Designing a minibinder for a bacterial AAA family ATPase

The target is a bacterial AAA family ATPase, possibly a single domain of it.

Target sequence: MYTRRVADRPKRVAVLGLAGTGKTRFGRALSERLGAPFVELDALHWRPGWVEATATELRELVEPLVAGETWVVDGAYRRKIGDLVLASADLVVWLDLPVWVWFPRLLRRTLRRAIRREEFLNGNRETLRGALWSRDSLLLYALRSRASVRRRYPTELAAYNLVRLRSRSDVDRFLRAL

Starting binder: MTRLEFLKKYFKEEFGLTDDEFDAFIEFALGDPKDMSPEAKEIFFEALKKFLKGLGLTDEEFKEFMKEFEENPEKWFQ

Predicted complex (target, then binder):
Amino acid sequence: MYTRRVADRPKRVAVLGLAGTGKTRFGRALSERLGAPFVELDALHWRPGWVEATATELRELVEPLVAGETWVVDGAYRRKIGDLVLASADLVVWLDLPVWVWFPRLLRRTLRRAIRREEFLNGNRETLRGALWSRDSLLLYALRSRASVRRRYPTELAAYNLVRLRSRSDVDRFLRAL
Amino acid sequence: MTRLEFLKKYFKEEFGLTDDEFDAFIEFALGDPKDMSPEAKEIFFEALKKFLKGLGLTDEEFKEFMKEFEENPEKWFQ
Repeated sequence: MYTRRVADRPKRVAVLGLAGTGKTRFGRALSERLGAPFVELDALHWRPGWVEATATELRELVEPLVAGETWVVDGAYRRKIGDLVLASADLVVWLDLPVWVWFPRLLRRTLRRAIRREEFLNGNRETLRGALWSRDSLLLYALRSRASVRRRYPTELAAYNLVRLRSRSDVDRFLRAL
Repeated sequence: MTRLEFLKKYFKEEFGLTDDEFDAFIEFALGDPKDMSPEAKEIFFEALKKFLKGLGLTDEEFKEFMKEFEENPEKWFQ
């Protein structure tokens, strides 16, 4: 009978992928399977009132978290804190699902928010435009980032222990093997 | 003015959607996409093209997105 070796079970996992593509849901599922704490870096970076953490502030929050023995971290914020998360991870998981898996749901979410938000009852075009193009709307960001990420990540992440999940089947298989 | 009347006017002015195109967007957003007719799906994609361009996608970004979409168009409604 074969059992998974302890050396094959990751302890410190960084999850990368485009916002709005299921990355957080996957990260939570992984955290539950590993029995490891889950950290969403966006929650640390965006302070109350949508104020961005500085690079120093974010690093001070993240350093003790990634020094732990087990964790699942959603994101890496490499522009602000360099390779702090990725260098500390024993596995990097890149969630790279096809557009038809995530974009329709992201679009529906965006449209439903525009249709159902009470603040739009005032009819303010700037408020509606802001909601569609704000940080709550990840549509444009996700589309623009996808090609860049798929071009850059194979090279940029080559030094790490990388798993690229390209389908729902890949995700299911990965999670079952834990 | 109702919320839907306001949104229809906004989408027509900002993105150039026709009434049918807006209705297809609403059907996609609020209904079950699997139930959309072939005609509604085609209208939806015309609305999507206008919407993405209005959000500020360049022609190259748009073309790259549509290339992946055209590989599996039916999966968009599942």

All structures and binding effects described here are computed predictions, and none has been measured in an experiment.

Q: The first round makes the change D35E in a binder loop, where D35 has no lasting contact with the target. What does a longer acid do here?

A: Computed binding is about the same, so the starting design remains the incumbent, the best so far. E35 also stays clear of the target and keeps the same charge.

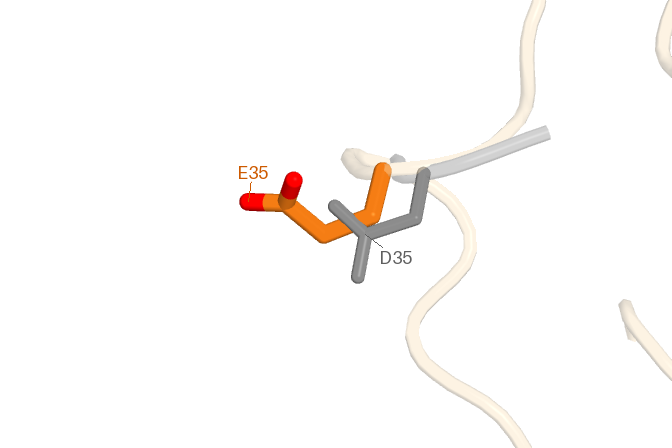
D35E, with no target residue near enough to draw; close-ups show the old side chain in gray, the new in orange and target residues in blue. These views use one predicted model apiece and draw its polar contacts as dashes; the text counts only contacts that most of the models share.

Q: F69, in the binder's fourth helix, has no steady partner on the target. How does F69M fare?

A: It ranks about level and is not kept. Methionine finds no partner either.

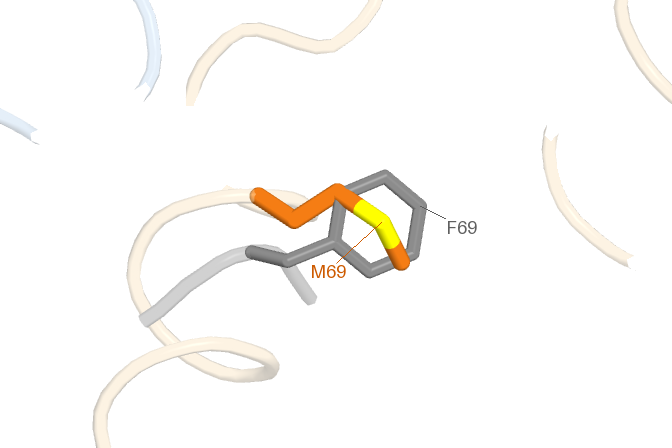
F69M, with no target residue close enough to show.

Q: Binder L7 rests on target I115 and L128, L48 grazes F103 and L107, and the loop residue L57 lies against L140 and L143. What follows from L7F, L48M and L57N together?

A: Computed binding goes down sharply, and the incumbent stays. F7 shifts to target L111 and A114, M48 meets F103, and N57 loses its hold on the target. Taking a hydrophobic side chain away from two leucines is a plausible cause, but the three changes cannot be separated.

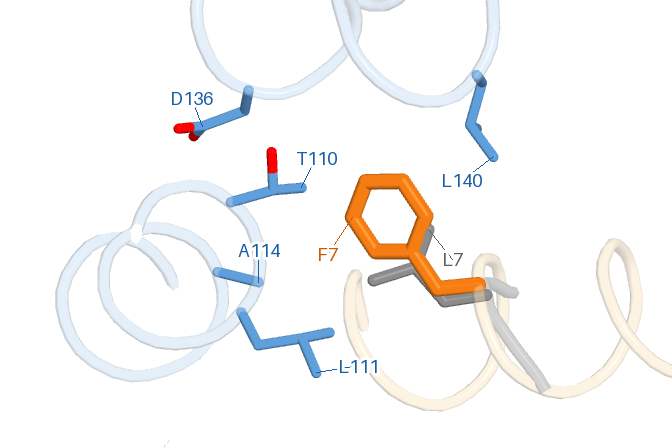
L7F near target T110, L111, A114, D136 and L140, with the old binder overlaid on the new pose.

Q: Neither E64 nor F69, in the binder's fourth helix, touches the target consistently. What about pairing E64D with F69M?

A: The predicted effect is neutral, and the pair is set aside. Neither new side chain settles against the target.

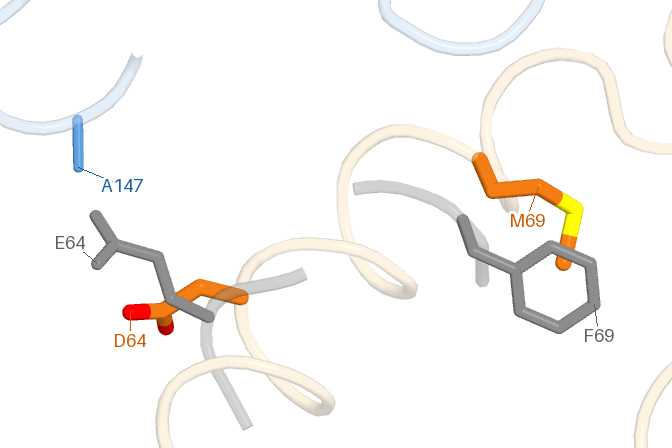
F69M and E64D, with target A147.

Q: F6, in the binder's first helix, contacts target G123 and L128. L55 in the third helix meets target W133, and K75 in the fifth meets W100. How do F6T, L55I and K75M rank?

A: About even with the incumbent, which stays. T6 only brushes target F120, while I55 and M75 keep their tryptophan partners. The ring at position 6 seems dispensable, although gains and losses could be cancelling.

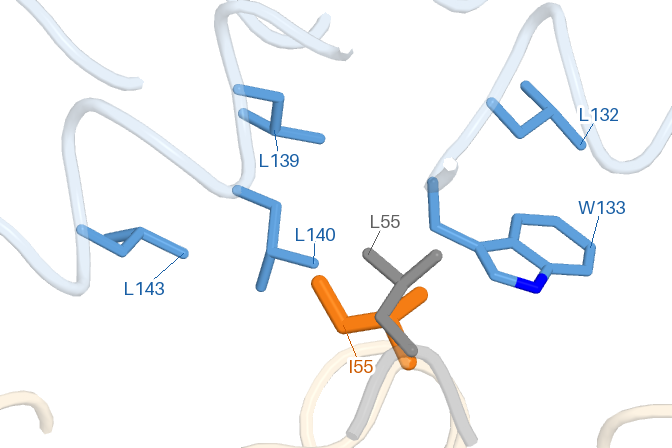
L55I among target L132, W133, L139, L140 and L143.

Q: Y10, in the binder's first helix, lies against target R125, L128 and L132. What happens when Y10F removes its hydroxyl?

A: Computed binding goes up, making this the new incumbent. F10 keeps those partners and adds target R129 and W133. A purely nonpolar ring probably sits more easily among leucines, a tryptophan and arginine stems, with no hydroxyl to strip of water.

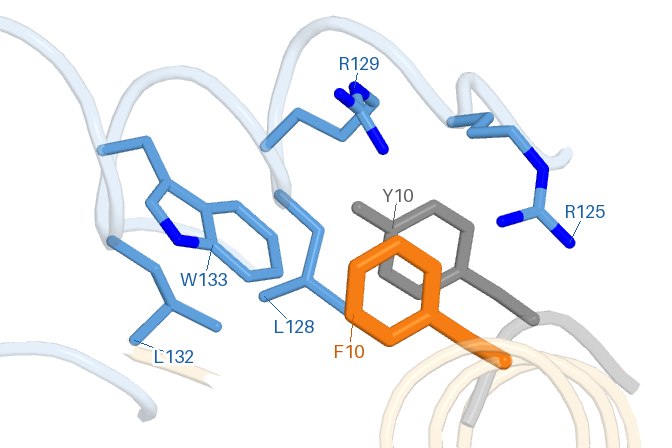
Y10F with target R125, L128, R129, L132 and W133.

Q: E68, in the binder's fourth helix, touches target V99, hydrogen bonds to its backbone and forms salt bridges with R146 and R150. Binder K75 rests on target W100. What do E68F and K75I do?

A: The design ranks worse and is dropped. F68 lies against target V99 and W100, and I75 stays on W100. The lost hydrogen bond and salt bridges, which a phenyl ring cannot supply, are the likely cost, though K75I may contribute.

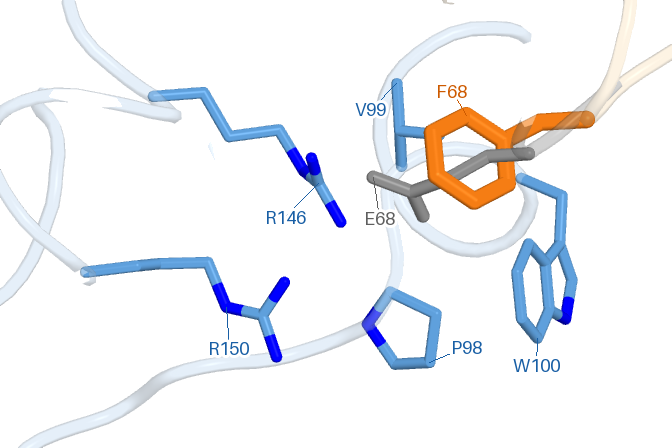
E68F with target P98, V99, W100, R146 and R150.

Q: L30, in the binder's second helix, makes a backbone hydrogen bond to target R112, and L52 in the third touches target L143. Where do L30Q and L52Y lead?

A: The predicted effect is strongly negative, so neither is kept. Q30 contacts target I115 and the hydrogen bond is gone. Y52 still meets L143, but binder F65 loses that partner and E61 no longer rests on target R144. The larger tyrosine may displace the fourth helix, or glutamine may suit position 30 poorly.

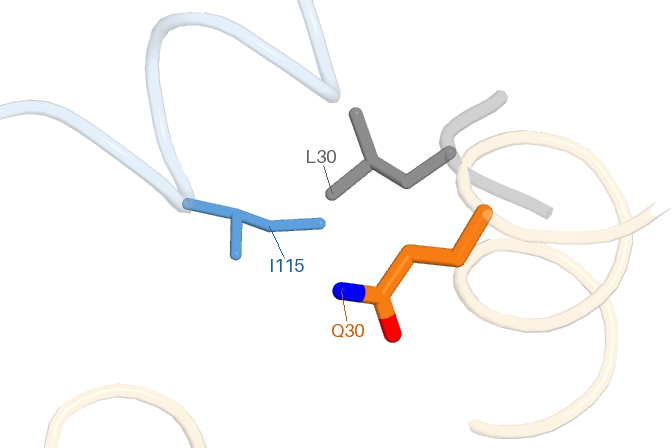
L30Q beside target I115, with the old binder overlaid on the new pose.

Q: In the incumbent, binder F6 touches target F120, G123, N124, R125 and L128, while E61 in the fourth helix leans on target R144. What comes of F6I with E61D?

A: The pair ranks better, and both changes are carried forward. I6 sits against target F120, L121 and G123, and D61 stays on R144. A compact, branched hydrophobe may fit that patch better than a flat ring, but this round alone cannot assign the credit.

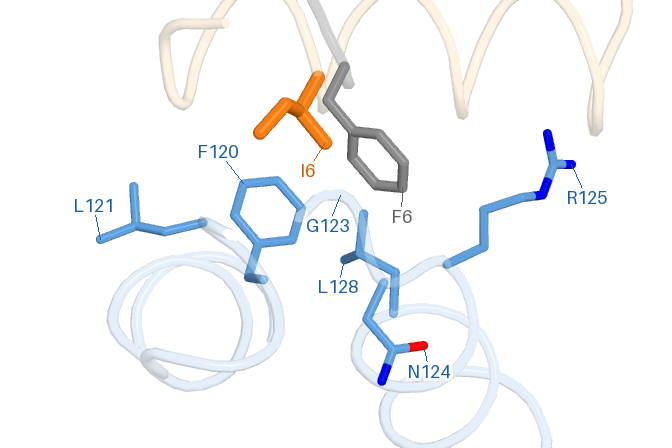
F6I with target F120, L121, G123, N124, R125 and L128.

Q: Binder L30 now lies against target R108, on a helix rich in arginine. How does L30E fare?

A: Computed binding goes down, and leucine stays. E30 gains a salt bridge to target R116 and touches I115, but binder R3, I6 and L7 all lose target F120. An exposed charge pair probably cannot repay that packing. Both polar replacements tried here belong to designs that rank worse.

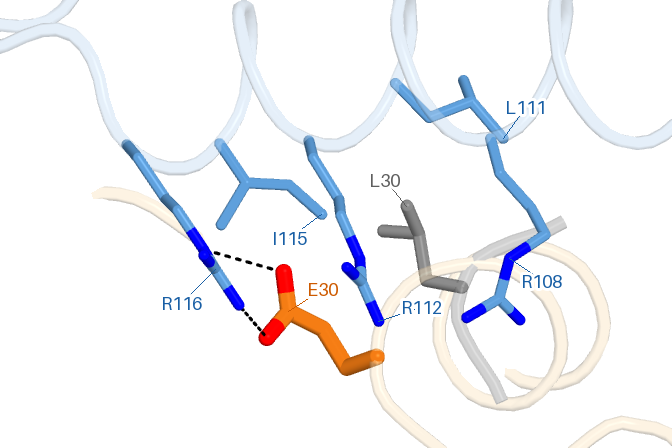
L30E with target R108, L111, R112, I115 and R116.

Q: F28, in the binder's second helix, covers target F103, P104 and L107, and binder K75 touches target W100. What is the effect of F28W with K75A?

A: It is computed to be unfavorable, and the incumbent holds. W28 keeps the same partners and adds a backbone hydrogen bond to target R108, while A75 still touches W100. Elsewhere, binder A29, F51 and L52 lose contacts with target leucines. The bigger ring may prop the surfaces apart, though shortening K75 could also matter.

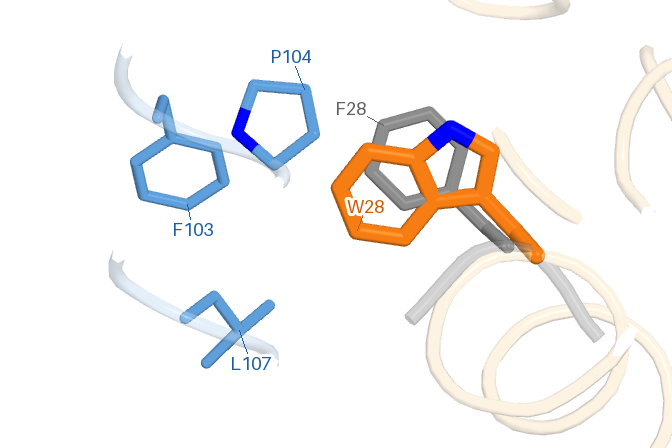
F28W against target F103, P104 and L107.

Q: D59, in the binder's fourth helix, has no regular contact with the target. What does D59E bring?

A: The ranking hardly moves, and D59 is retained. The longer acid still does not engage the target.

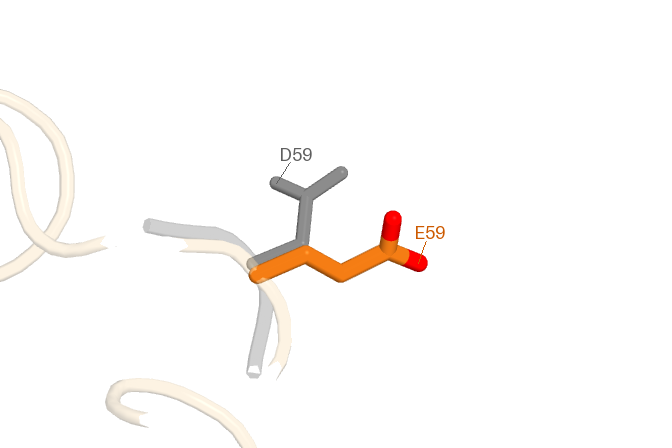
D59E, with no target residue within drawing range.

Q: Binder F11, in the first helix, meets target L111, while L55 meets W133 and E64 meets A147. How do F11L, L55Y and E64F turn out?

A: The predicted effect is negative, and all are discarded. Y55 spreads over target L132, W133, L139, L140 and L143, with hydrogen bonds to S137 and the nearby backbone. F64 reaches target R146, A147 and R150. However, L11 loses touch with the target, and binder F15 and F51 lose L132. The new contacts may come at the expense of more useful packing.

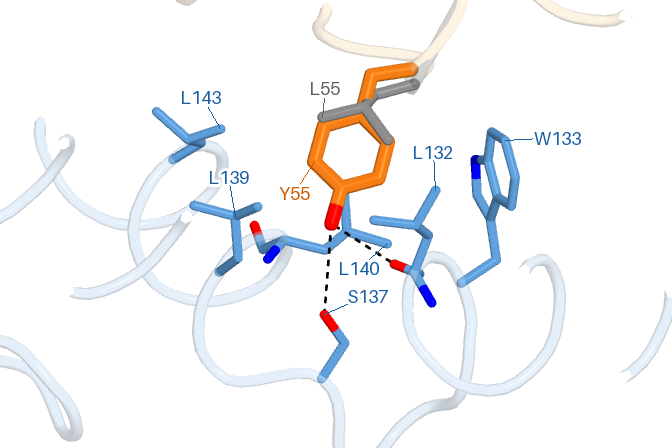
L55Y with target L132, W133, S137, L139, L140 and L143.

Q: Binder I6 sits against target F120, L121 and G123. What if I6F restores the original residue while D61 remains?

A: The design ranks worse, so I6 stays. F6 touches target G123 and L128, leaving F120 and L121. This single change shows that isoleucine itself is favored over phenylalanine. Its shape presumably suits the patch, whereas the smaller, polar threonine tried earlier hardly reaches it.

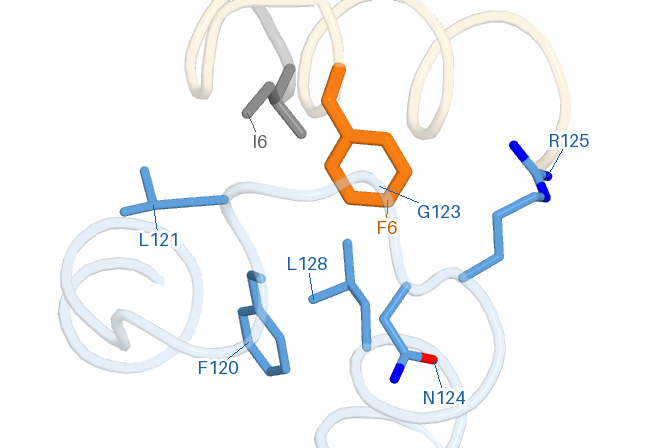
I6F with target F120, L121, G123, N124, R125 and L128.

Q: A29, in the binder's second helix, touches target L107 and makes a backbone hydrogen bond to R108. Binder E64 meets target A147, and F69 has no steady partner. What results from A29L, E64D and F69M?

A: The combination is computed to be favorable and becomes the incumbent. L29 and D64 keep the old partners, M69 grazes target V99, and binder F51 and L52 gain target F103. Since E64D with F69M is neutral in an earlier design, leucine filling more space beside L107 is a reasonable guess, but A29L is not tested alone.

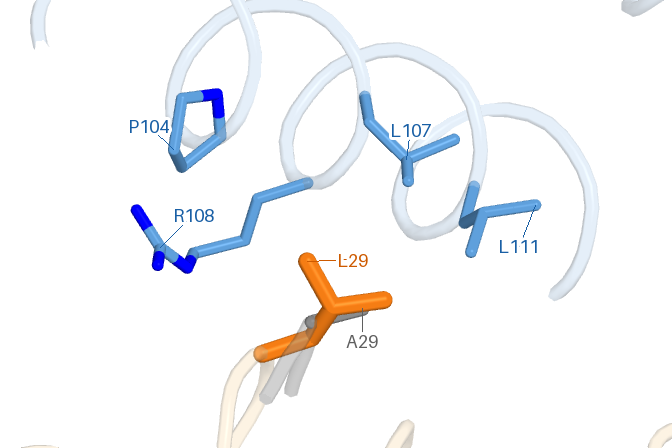
A29L with target P104, L107, R108 and L111.

Q: F15, in the binder's first helix, lies on target L132 and W133. How does F15M compare?

A: Computed binding goes down, and F15 is kept. M15 holds on to target W133 but not L132, which binder F10 also loses. A flexible chain probably covers this patch less well than a broad, rigid ring.

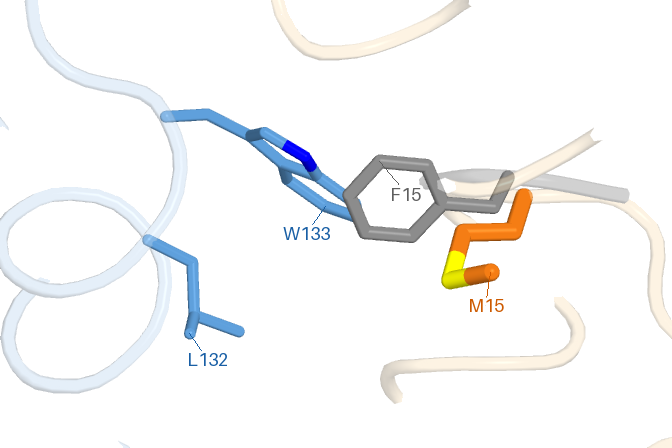
F15M beside target L132 and W133.

The best design overall carries F6I, Y10F, A29L, E61D, E64D and F69M. It ranks far better than the start in predicted binding, and its interface is modelled with confidence.

Final binder: MTRLEILKKFFKEEFGLTDDEFDAFIEFLLGDPKDMSPEAKEIFFEALKKFLKGLGLTDEDFKDFMKEMEENPEKWFQ

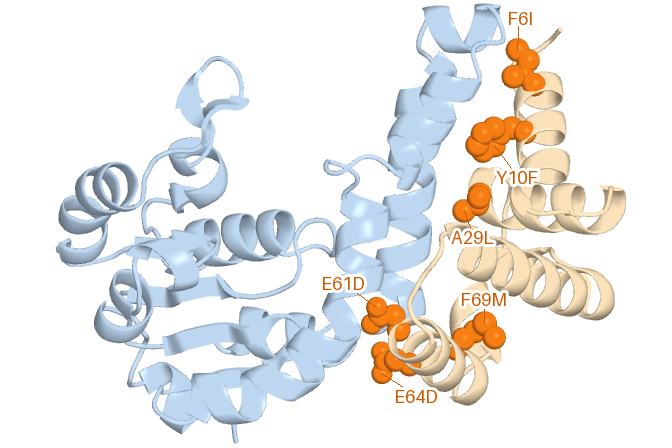
The final complex, with the target pale blue, the binder pale orange and the side chains that differ from the start as orange spheres.

The predictions favor a binder that covers the target's hydrophobic helical faces with well-fitted nonpolar side chains. In the binder's first helix, that means isoleucine at 6 against target F120 and L121, and phenylalanine at 10 and 15 against L132 and W133. These preferences are supported by single changes. With less direct evidence, the predictions also favor binder F11 on target L111, F28 on P104 and L29 on L107. Binder F51, L52, L57 and F65 cover the surface around target F103 and L143, and binder W76 lies on target W100.

Around this core, the favored design pairs acids with target arginines: binder E13 and E14 with R125, E14 with R129, E60 with R151, and E68 with R146 and R150. Swapping one acid for another away from the interface makes little predicted difference.

The predictions argue against polar residues at binder position 30. More tentatively, because these changes come in groups, they disfavor a polar residue at 57, loss of the acid at 68, and larger aromatics at 7, 28, 52 and 55. A new salt bridge or hydrogen bond does not ensure better computed binding when existing hydrophobic packing is lost along the way.